Researcher: The target is a universal stress protein from Dyella, possibly one domain of it, and the binder is a nanobody. Both are numbered sequentially along the chains given here.
Target sequence: MANRLLVLYDGSADTRRAVEEALELAAEVHASLFVLAIRLEEEAVSAVEVGERLTQDLVGFAHQGTPLGVDVDASYLDAPTPDLLQQILLAHGIDRIIMGRPEGGASRTNTLLLKALHDDCSIPITVVG
Starting nanobody: QVQLVESGGGLVQAGDSLRLSCAASGLIYGFQIMGWFRQAPGREREFVASINIIGKPGYGTDSVKGRFAISRDNAKNTMYLQMNSLKPEDTAVYYCAASKGFFPSIDFDYWGQGTQVTVSS

Structure prediction before any mutation:
């Protein structure tokens, strides 16, 4: 069975870089890649506009996978809770999570992911960047 | 509130083509998958085709796969079903559907009212 990698994407430069590195890693190890886009709650930004941009980005990432021979699948979650995120991680048979290294300060996306994994979710994490 | 509205149905001759449209409003970016189902009188509702958020399609039978094409335009919040080489057995009410569920537990929670397709011989 081929490995299935997962990476979170929130539209930031840090997570975009993480997706691009995850694509290269998936190609190297002959894995498939699942890109899970999330909208974090933001008071000043339209949820619809964010959703449109993130969804367009996901299509772009899938296209980037084609010349690499990487099967890319994707989903979008609007302001997910850690519990919902955990359920999705478990349902997709993820073998490894690719987590980007934030350039400065804490990452809200990484915090959400770590909360989703905190107890009995034993999916290994690879930090890139 | 989510609303799905189908259009494009009608009466056509065997061998003709039709393009169905499904206009979506509300929480479209929360949908993992959208799809088309059909139901002929006295028969159970049948899965026709689906498309996920990145445009990967799925089809219910090999006969449909060879003749029907599903597509999705996220900018217009619209899904399409191009139906070619129509046969009388394609006669049915066609329903647009959408799901926020996740594989393998996909439940279609949102349904349109349906559009009639009638194919005469």
């Amino acid at each position: 069975m081929a490995n299935r990698l997962l990476v979170l994407y929130d539209g930031s430069a840090d997570t975009r870089r993480a997706v691009e590195e995850a694509l290269e890693l998936a190609a190297e190890v002959h894995a498939s890649l699942f890109v899970l886009a999330i909208r974090l709650e933001e008071e000043a930004v339209s949820a619809v506009e964010v959703g449109e941009r993130l969804t367009q980005d996901l299509v772009g990432f899938a296209h980037q996978g084609t010349p690499l021979g990487v099967d890319v699948d994707a989903s979008y979650l609007d302001a997910p809770t850690p519990d919902l995120l955990q359920q999705i991680l478990l349902a997709h048979g993820i073998d490894r999570i690719i987590m980007g290294r934030p350039e400065g300060g804490a990452s809200r996306t990484n915090t959400l992911l770590l909360k989703a994994l905190h107890d009995d979710c034993s999916i290994p994490i690879t930090v890139v960047g | 509130q989510v609303q799905l509205v189908e259009s494009g149905g009608g009466l056509v001759q065997a061998g003709d083509s039709l393009r169905l449209s499904c206009a979506a409003s509300g929480l479209i970016y929360g949908f993992q998958i959208m799809g088309w189902f059909r139901q002929a009188p006295g028969r159970e509702r049948e899965f026709v085709a689906s498309i996920n958020i990145i445009g990967k399609p799925g089809y219910g039978t090999d006969s449909v796969k060879g003749r029907f094409a599903i597509s999705r335009d996220n900018a217009k919040n619209t899904m399409y079903l191009q139906m070619n080489s129509l046969k009388p057995e394609d006669t049915a009410v066609y329903y647009c559907a959408a799901s926020k569920g996740f594989f393998p537990s996909i439940d279609f929670d949102y349904w349109g009212q349906g559009t009639q397709v009638t194919v005469s011989s």
Where does the nanobody sit?

Modeller: On a face built from two target helices and the strands beside them. One helix contributes A47 through A62, the other L84 through H92, and between them lie F34, D71 and the strand residues V72 to L77. The middle is largely nonpolar, with acidic D71 and D73 at hand. CDR1 and CDR2 of the binder cover the first helix and the strands, while CDR3 reaches the second helix. Every pose and every effect on binding discussed here is computed, taken from how a structure prediction model scores the interface; none is measured.

Researcher: The first round combines Y29R, Q32W and K56N. In the binder, Y29 lies against the target's G51, E52, T55 and Y76. Q32 hydrogen-bonds to S75 and to the backbone of Y76. K56 forms a salt bridge with D71 and a hydrogen bond to the backbone of V72. What happens?

Modeller: The three together are predicted to weaken binding severely, so the parent sequence stays as it is. The model finds no placement it trusts, which leaves no new contacts to read. One likely factor is that N56 is neutral and cannot keep the salt bridge to D71, but the round can't divide the blame among the three.

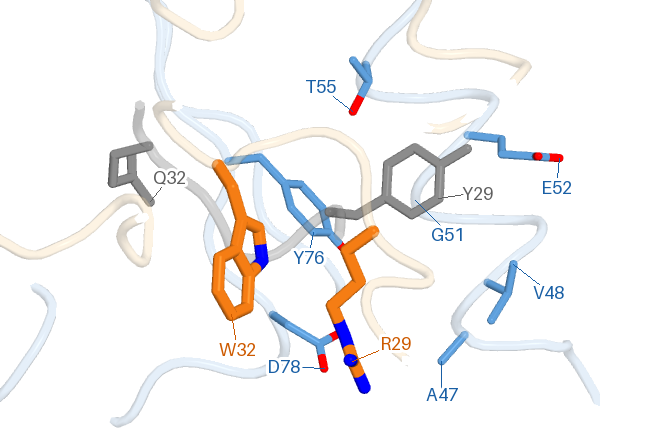
Y29R and Q32W laid onto the earlier design's pose, with old side chains gray, new ones orange, and the target's A47, V48, G51, E52, T55, Y76 and D78 blue. Throughout, dashed lines are the polar contacts of just the one model drawn; the text goes by what most predictions agree on, which may be fewer bonds.

Researcher: Next is a single mutation in CDR2, I53L. I53 rests on the target's T55. Does the swap matter?

Modeller: Hardly: predicted affinity is about level, and the parent sequence keeps I53. L53 still rests on T55 and adds S75, while the binder's Y29 loses its own contact with T55. Isoleucine and leucine are similar in size and both nonpolar, which probably explains the small effect.

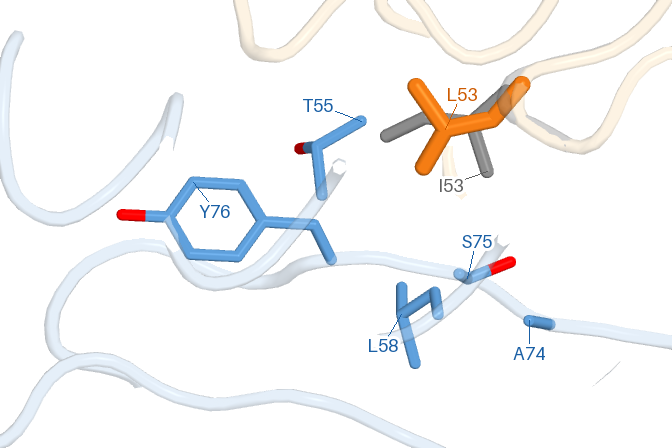
I53L beside the target's T55, L58, A74, S75 and Y76.

Researcher: The following round joins N52L in CDR2 to F102M and F103Y in CDR3. N52 hydrogen-bonds to the target's D73, F102 lies against I88, and F103 only grazes A91 and H92.

Modeller: The calculation strongly disfavors this set, and none of it is carried forward. Again the variant has no reliable pose. Leucine's side chain cannot hydrogen-bond, so losing the link to D73 is a plausible contributor, though the CDR3 mutations could matter as much.

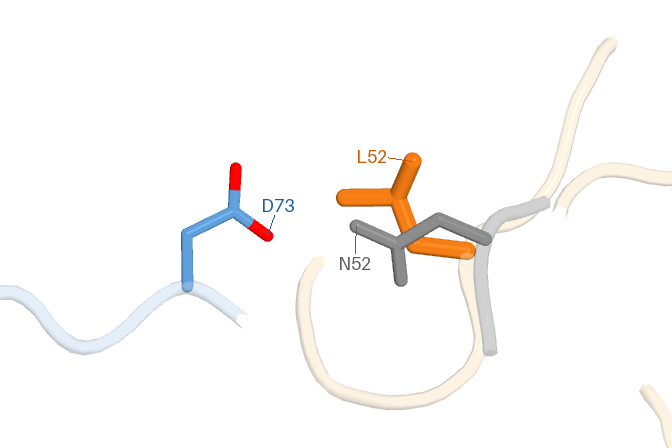
N52L laid onto the earlier design's pose, near the target's D73.

Researcher: What about I54Y on its own? I54 sits against L58, A62, D73 and A74 of the target.

Modeller: Binding is predicted to weaken greatly from this one mutation, and I54 remains. No dependable pose comes out. Tyrosine is much larger than isoleucine and carries a polar hydroxyl, so it probably suits this mostly nonpolar spot poorly.

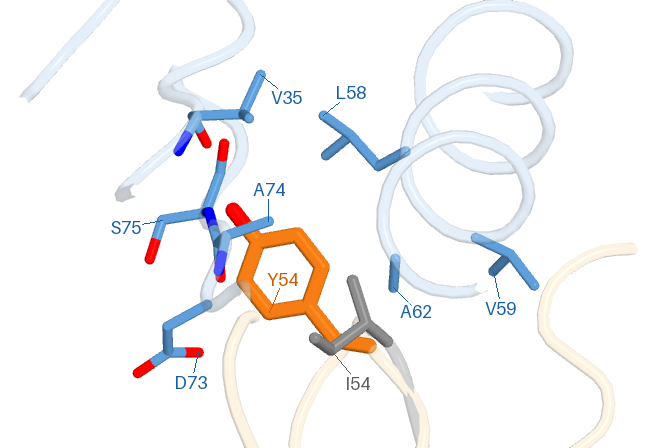
I54Y laid onto the earlier design's pose, with the target's V35, L58, V59, A62, D73, A74 and S75.

Researcher: Now G30T, F102Y and F103L come together. G30 just brushes the target's Y76, F102 lies on I88, and F103 skims A91 and H92.

Modeller: Predicted affinity is much higher, and all three mutations enter the parent sequence. Y102 now covers L77, L84 and I88, and its backbone hydrogen-bonds to H92. L103 makes only light contact with Q87, A91 and H92, and T30 has no lasting contact. The broader nonpolar contact at 102 may help, but nothing here separates it from the other two changes.

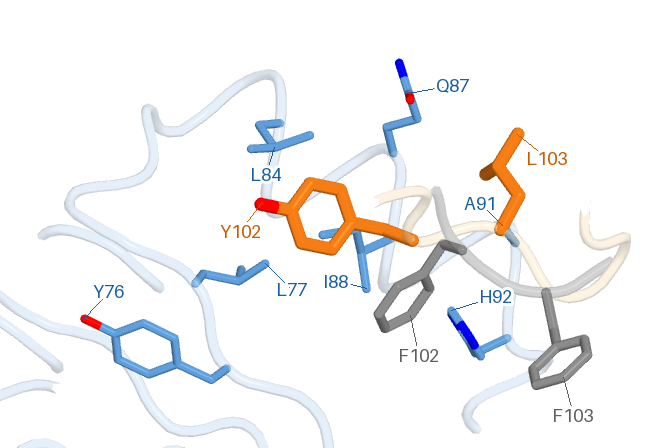
F102Y and F103L beside the target's Y76, L77, L84, Q87, I88, A91 and H92.

Researcher: With that parent sequence, Y29R is tested alone. Y29 still touches G51, E52, T55 and Y76.

Modeller: It is predicted to weaken binding, so Y29 stays. R29 keeps only E52, and the neighboring L27 of the binder lets go of V48. Arginine has the opposite charge to E52, but that apparently doesn't make up for the lost aromatic surface.

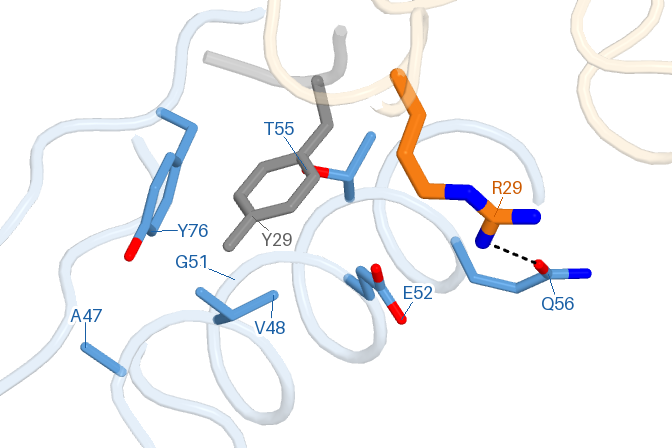
Y29R beside the target's A47, V48, G51, E52, T55, Q56 and Y76.

Researcher: Then Y102M. Y102 rests on L77, L84 and I88, with its backbone bonded to H92.

Modeller: The calculation disfavors it, and Y102 is retained. M102 lies on S75, L77 and I88 and keeps the backbone hydrogen bond to H92, while the side chain of Y29 gains a hydrogen bond to the backbone of V48. Much of the contact survives, so the contacts alone don't account for the drop; methionine's lack of an aromatic ring is one possible cause.

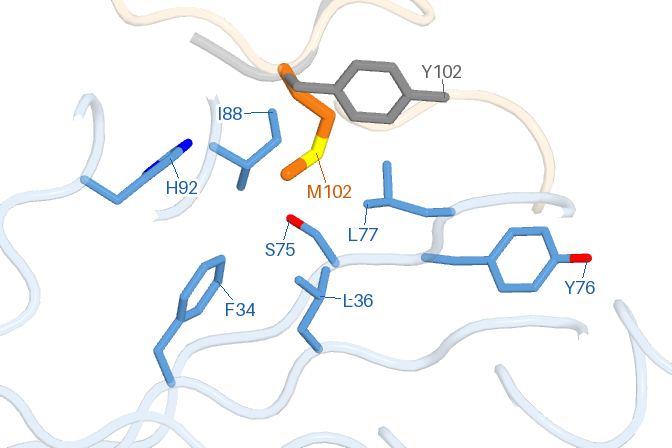
Y102M beside the target's F34, L36, S75, Y76, L77, I88 and H92.

Researcher: The next round puts histidine at two CDR2 positions, I53H and I54H, along with L103V in CDR3. I53 rests on T55 and A74, I54 on L58, A62, D73 and A74, and L103 lightly touches Q87, A91 and H92.

Modeller: Together they are predicted to weaken binding drastically, and the parent sequence is unchanged. The model can't place the variant with confidence. Histidine is more polar than isoleucine, a probable handicap against nonpolar neighbors such as L58 and A62, but the three effects stay entangled.

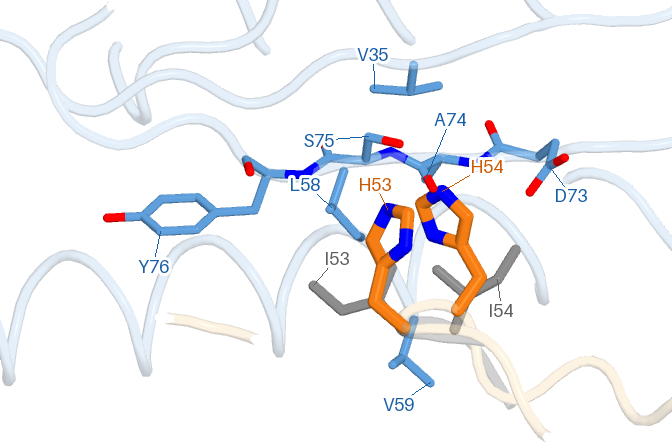
I53H and I54H laid onto the earlier design's pose, with the target's V35, L58, V59, D73, A74, S75 and Y76.

Researcher: Back to position 29, with Y29S. The tyrosine's partners are the same as before: G51, E52, T55 and Y76.

Modeller: Predicted affinity is lower, so the tyrosine holds its place. S29 does no more than graze E52. Serine is small and has no ring, so it likely leaves most of that surface uncovered.

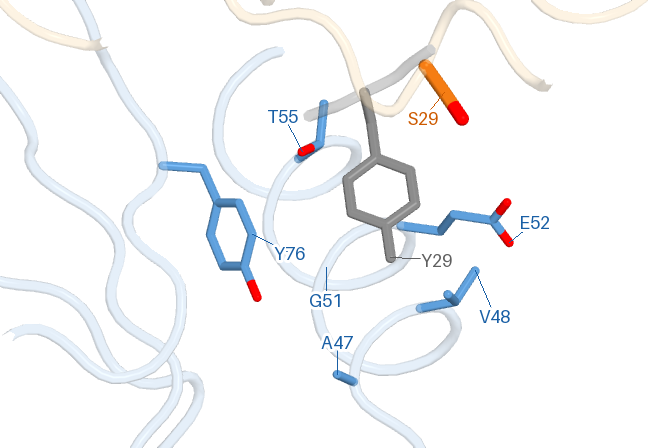
Y29S beside the target's A47, V48, G51, E52, T55 and Y76.

Researcher: G101L is next, in CDR3. G101 has no steady contact with the target.

Modeller: This single mutation is predicted to strengthen binding, and L101 joins the parent sequence. L101 settles against the target's L84. Around it, Y29 picks up V48 but drops T55, Q32 reaches Y76, I54 reaches V59, and Y102 moves off L77 and L84. A nonpolar side chain meeting a target leucine is the simplest explanation.

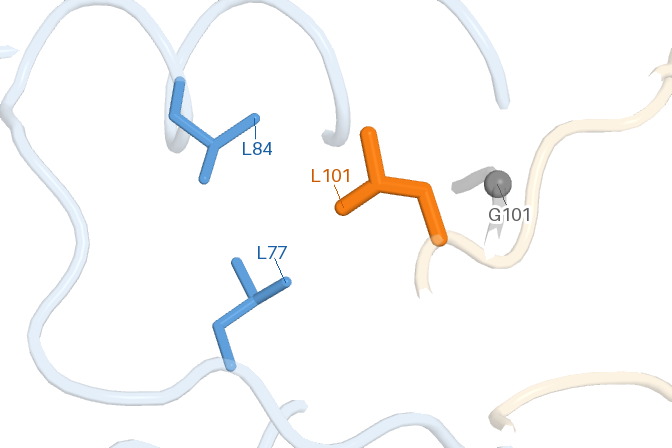
G101L beside the target's L77 and L84.

Researcher: Now L27M, Y102R and P104Q. In the current parent sequence L27 rests on V48, and P104 on A91 and H92. Y102 lies against F34, D73, S75 and H92, hydrogen-bonds to D73, and bonds to H92 through its backbone.

Modeller: The calculation disfavors the trio by a wide margin, and none is kept. Yet the new contacts look rich. R102 forms a salt bridge with D73, hydrogen-bonds to S75 and to the backbone of A74, stays against H92 and keeps its backbone bond there. M27 holds V48, and Q104 keeps A91 but not H92. Elsewhere, Y29 regains T55 and I53 regains A74. The contacts don't explain so large a loss; the missing aromatic ring at 102 may be part of it.

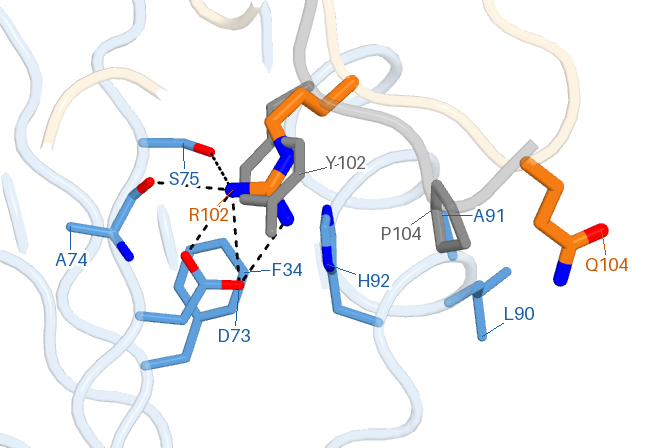
Y102R and P104Q beside the target's F34, D73, A74, S75, L90, A91 and H92.

Researcher: I53Y follows, alone. I53 now lies on T55 and S75.

Modeller: Binding is predicted to weaken heavily, and I53 stays. There is no trustworthy pose to describe. Tyrosine's extra bulk is the likeliest problem.

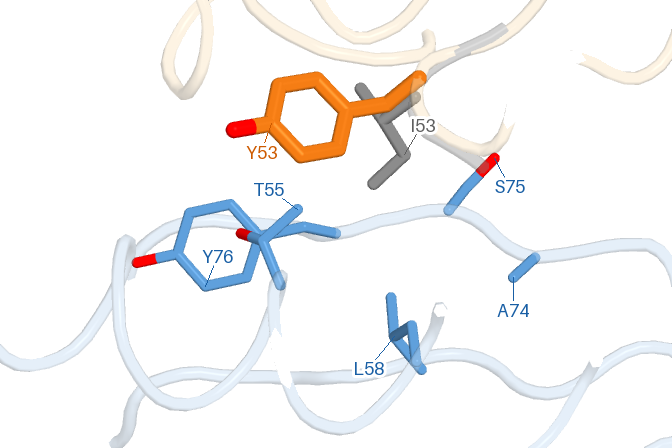
I53Y beside the target's T55, L58, A74, S75 and Y76.

Researcher: I53L returns, this time in the newer parent sequence. The isoleucine still rests on T55 and S75.

Modeller: Here predicted affinity is lower, where the same mutation was neutral in the earlier background, so the isoleucine remains. L53 touches the same two residues, T55 and S75. The contacts offer no reason for the drop; they show only that the swap's effect depends on the rest of the binder.

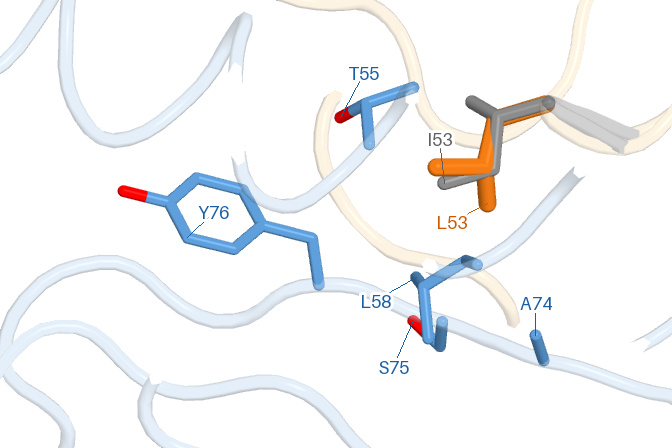
I53L in the newer parent sequence, beside the target's T55, L58, A74, S75 and Y76.

Researcher: The next round has T30G, G58Q and Y102F. Neither T30 nor G58 has a steady target contact. Y102 touches F34, D73, S75 and H92, with a hydrogen bond to D73 and a backbone one to H92.

Modeller: A large loss of affinity is predicted, and the parent sequence stands. F102 keeps F34, S75, H92 and the backbone bond, but loses D73. G30 and Q58 remain without steady contacts. Y29 regains T55 but leaves V48, as does L27, and L101 comes away from L84. Phenylalanine has no hydroxyl to bond with D73, a reasonable partial explanation, though the other two mutations can't be cleared.

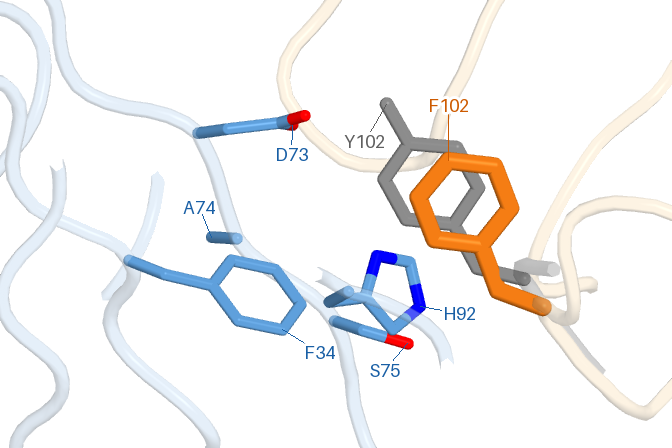
Y102F beside the target's F34, D73, A74, S75 and H92.

Researcher: G58R is tried by itself. As before, G58 makes no steady contact.

Modeller: It is favored by the calculation, and R58 goes into the parent sequence. R58 makes no steady contact either; the one listed gain is the binder's I28 resting on E52. The contacts don't really explain the improvement.

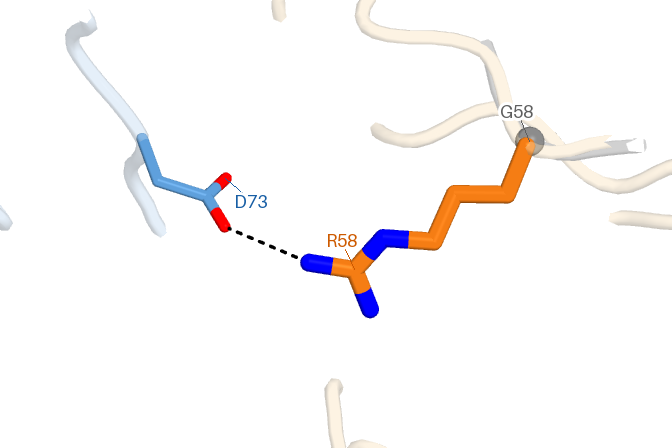
G58R, with the target's D73 nearby.

Researcher: Then L27F in CDR1. L27 lies against V48.

Modeller: The mutation is predicted to weaken binding, so L27 stays. F27 finds no lasting contact. I28 also loses E52, and Y29 loses both G51 and its hydrogen bond to the backbone of A47. The larger aromatic ring probably fits less well here than leucine does.

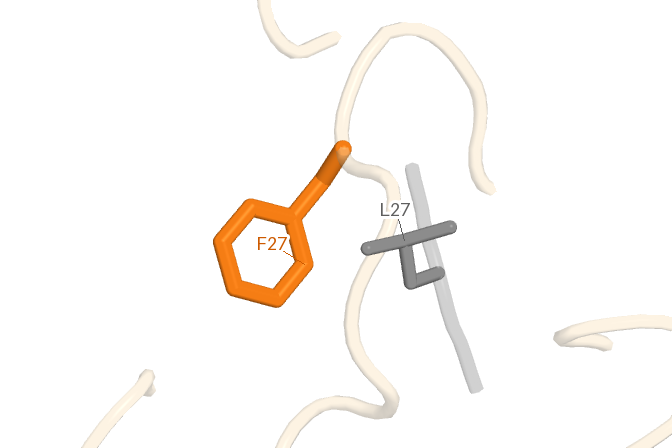
L27F, with the old binder laid onto the new pose and no target residue close enough to be drawn.

Researcher: And K56Y? K56 has its salt bridge with D71 and also lies against D73.

Modeller: Predicted affinity falls steeply, and K56 is kept. Y56 does hydrogen-bond to D71 and rest on it, but it loses D73. Tyrosine is neutral, so the likely cost is the positive charge facing these acidic residues.

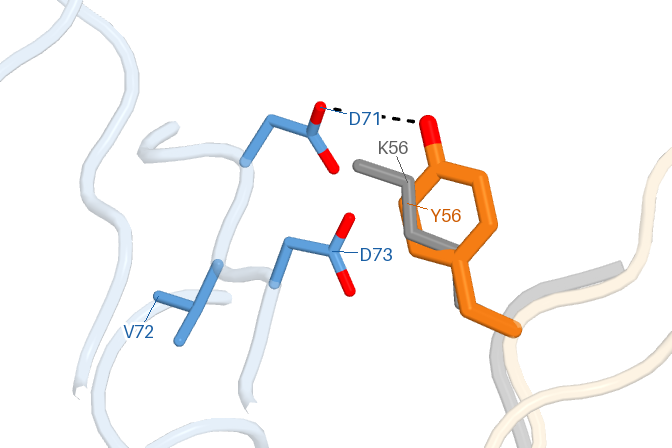
K56Y beside the target's D71, V72 and D73.

Researcher: Where does that leave the design?

Modeller: The last parent sequence is the best overall. It carries G30T, G58R, G101L, F102Y and F103L, and its predicted affinity is far higher than the starting nanobody's, with a confidently modelled interface.
Final nanobody: QVQLVESGGGLVQAGDSLRLSCAASGLIYTFQIMGWFRQAPGREREFVASINIIGKPRYGTDSVKGRFAISRDNAKNTMYLQMNSLKPEDTAVYYCAASKLYLPSIDFDYWGQGTQVTVSS

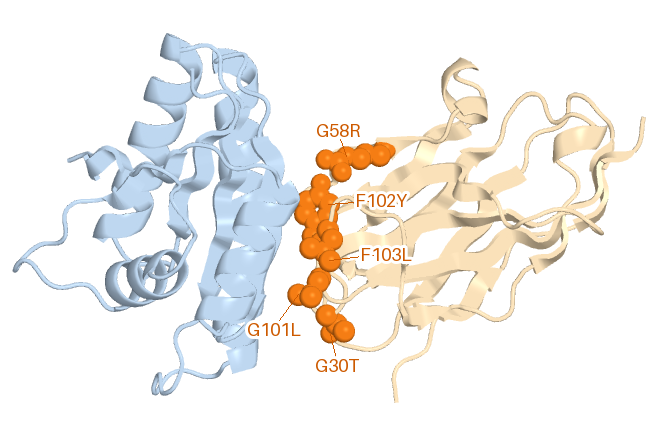
The whole final complex, target pale blue and binder pale orange, with the side chains that differ from the start as orange spheres.

Researcher: So what does this target want from a binder?

Modeller: The predictions favor a nonpolar core with a few well-placed polar partners. At 54, isoleucine suits the patch around L58, V59, A62 and A74; tyrosine is strongly disfavored. At 53, isoleucine is the safest choice beside T55 and S75: leucine ranges from neutral to worse, and tyrosine is far worse. Histidine at both positions fails only in company with another mutation, so that warning is softer.

In CDR1, position 29 wants tyrosine, since arginine and serine each lose contact and predicted affinity. Position 27 favors leucine against V48 over phenylalanine; methionine is not tested alone. In CDR3, leucine at 101 is favored for meeting L84. Tyrosine at 102 beats methionine directly, while the cases against phenylalanine and arginine come from combined mutations.

For the polar partners, lysine at 56 answers D71 and D73, and a neutral tyrosine is a poor substitute even with a hydrogen bond. N52 to D73, and Q32 to S75 and Y76, look worth keeping, as does P104 against A91 and H92, but their replacements appear only in combinations. Arginine at 58 is favored without a clear contact to explain it, and the separate contributions of T30 and L103 remain unknown.

What to avoid, then, is bulk at 53 and 54, a lost ring at 29, and a lost positive charge at 56. A new polar contact is no guarantee either: R102 gains several in a combination that is still predicted to bind far less well.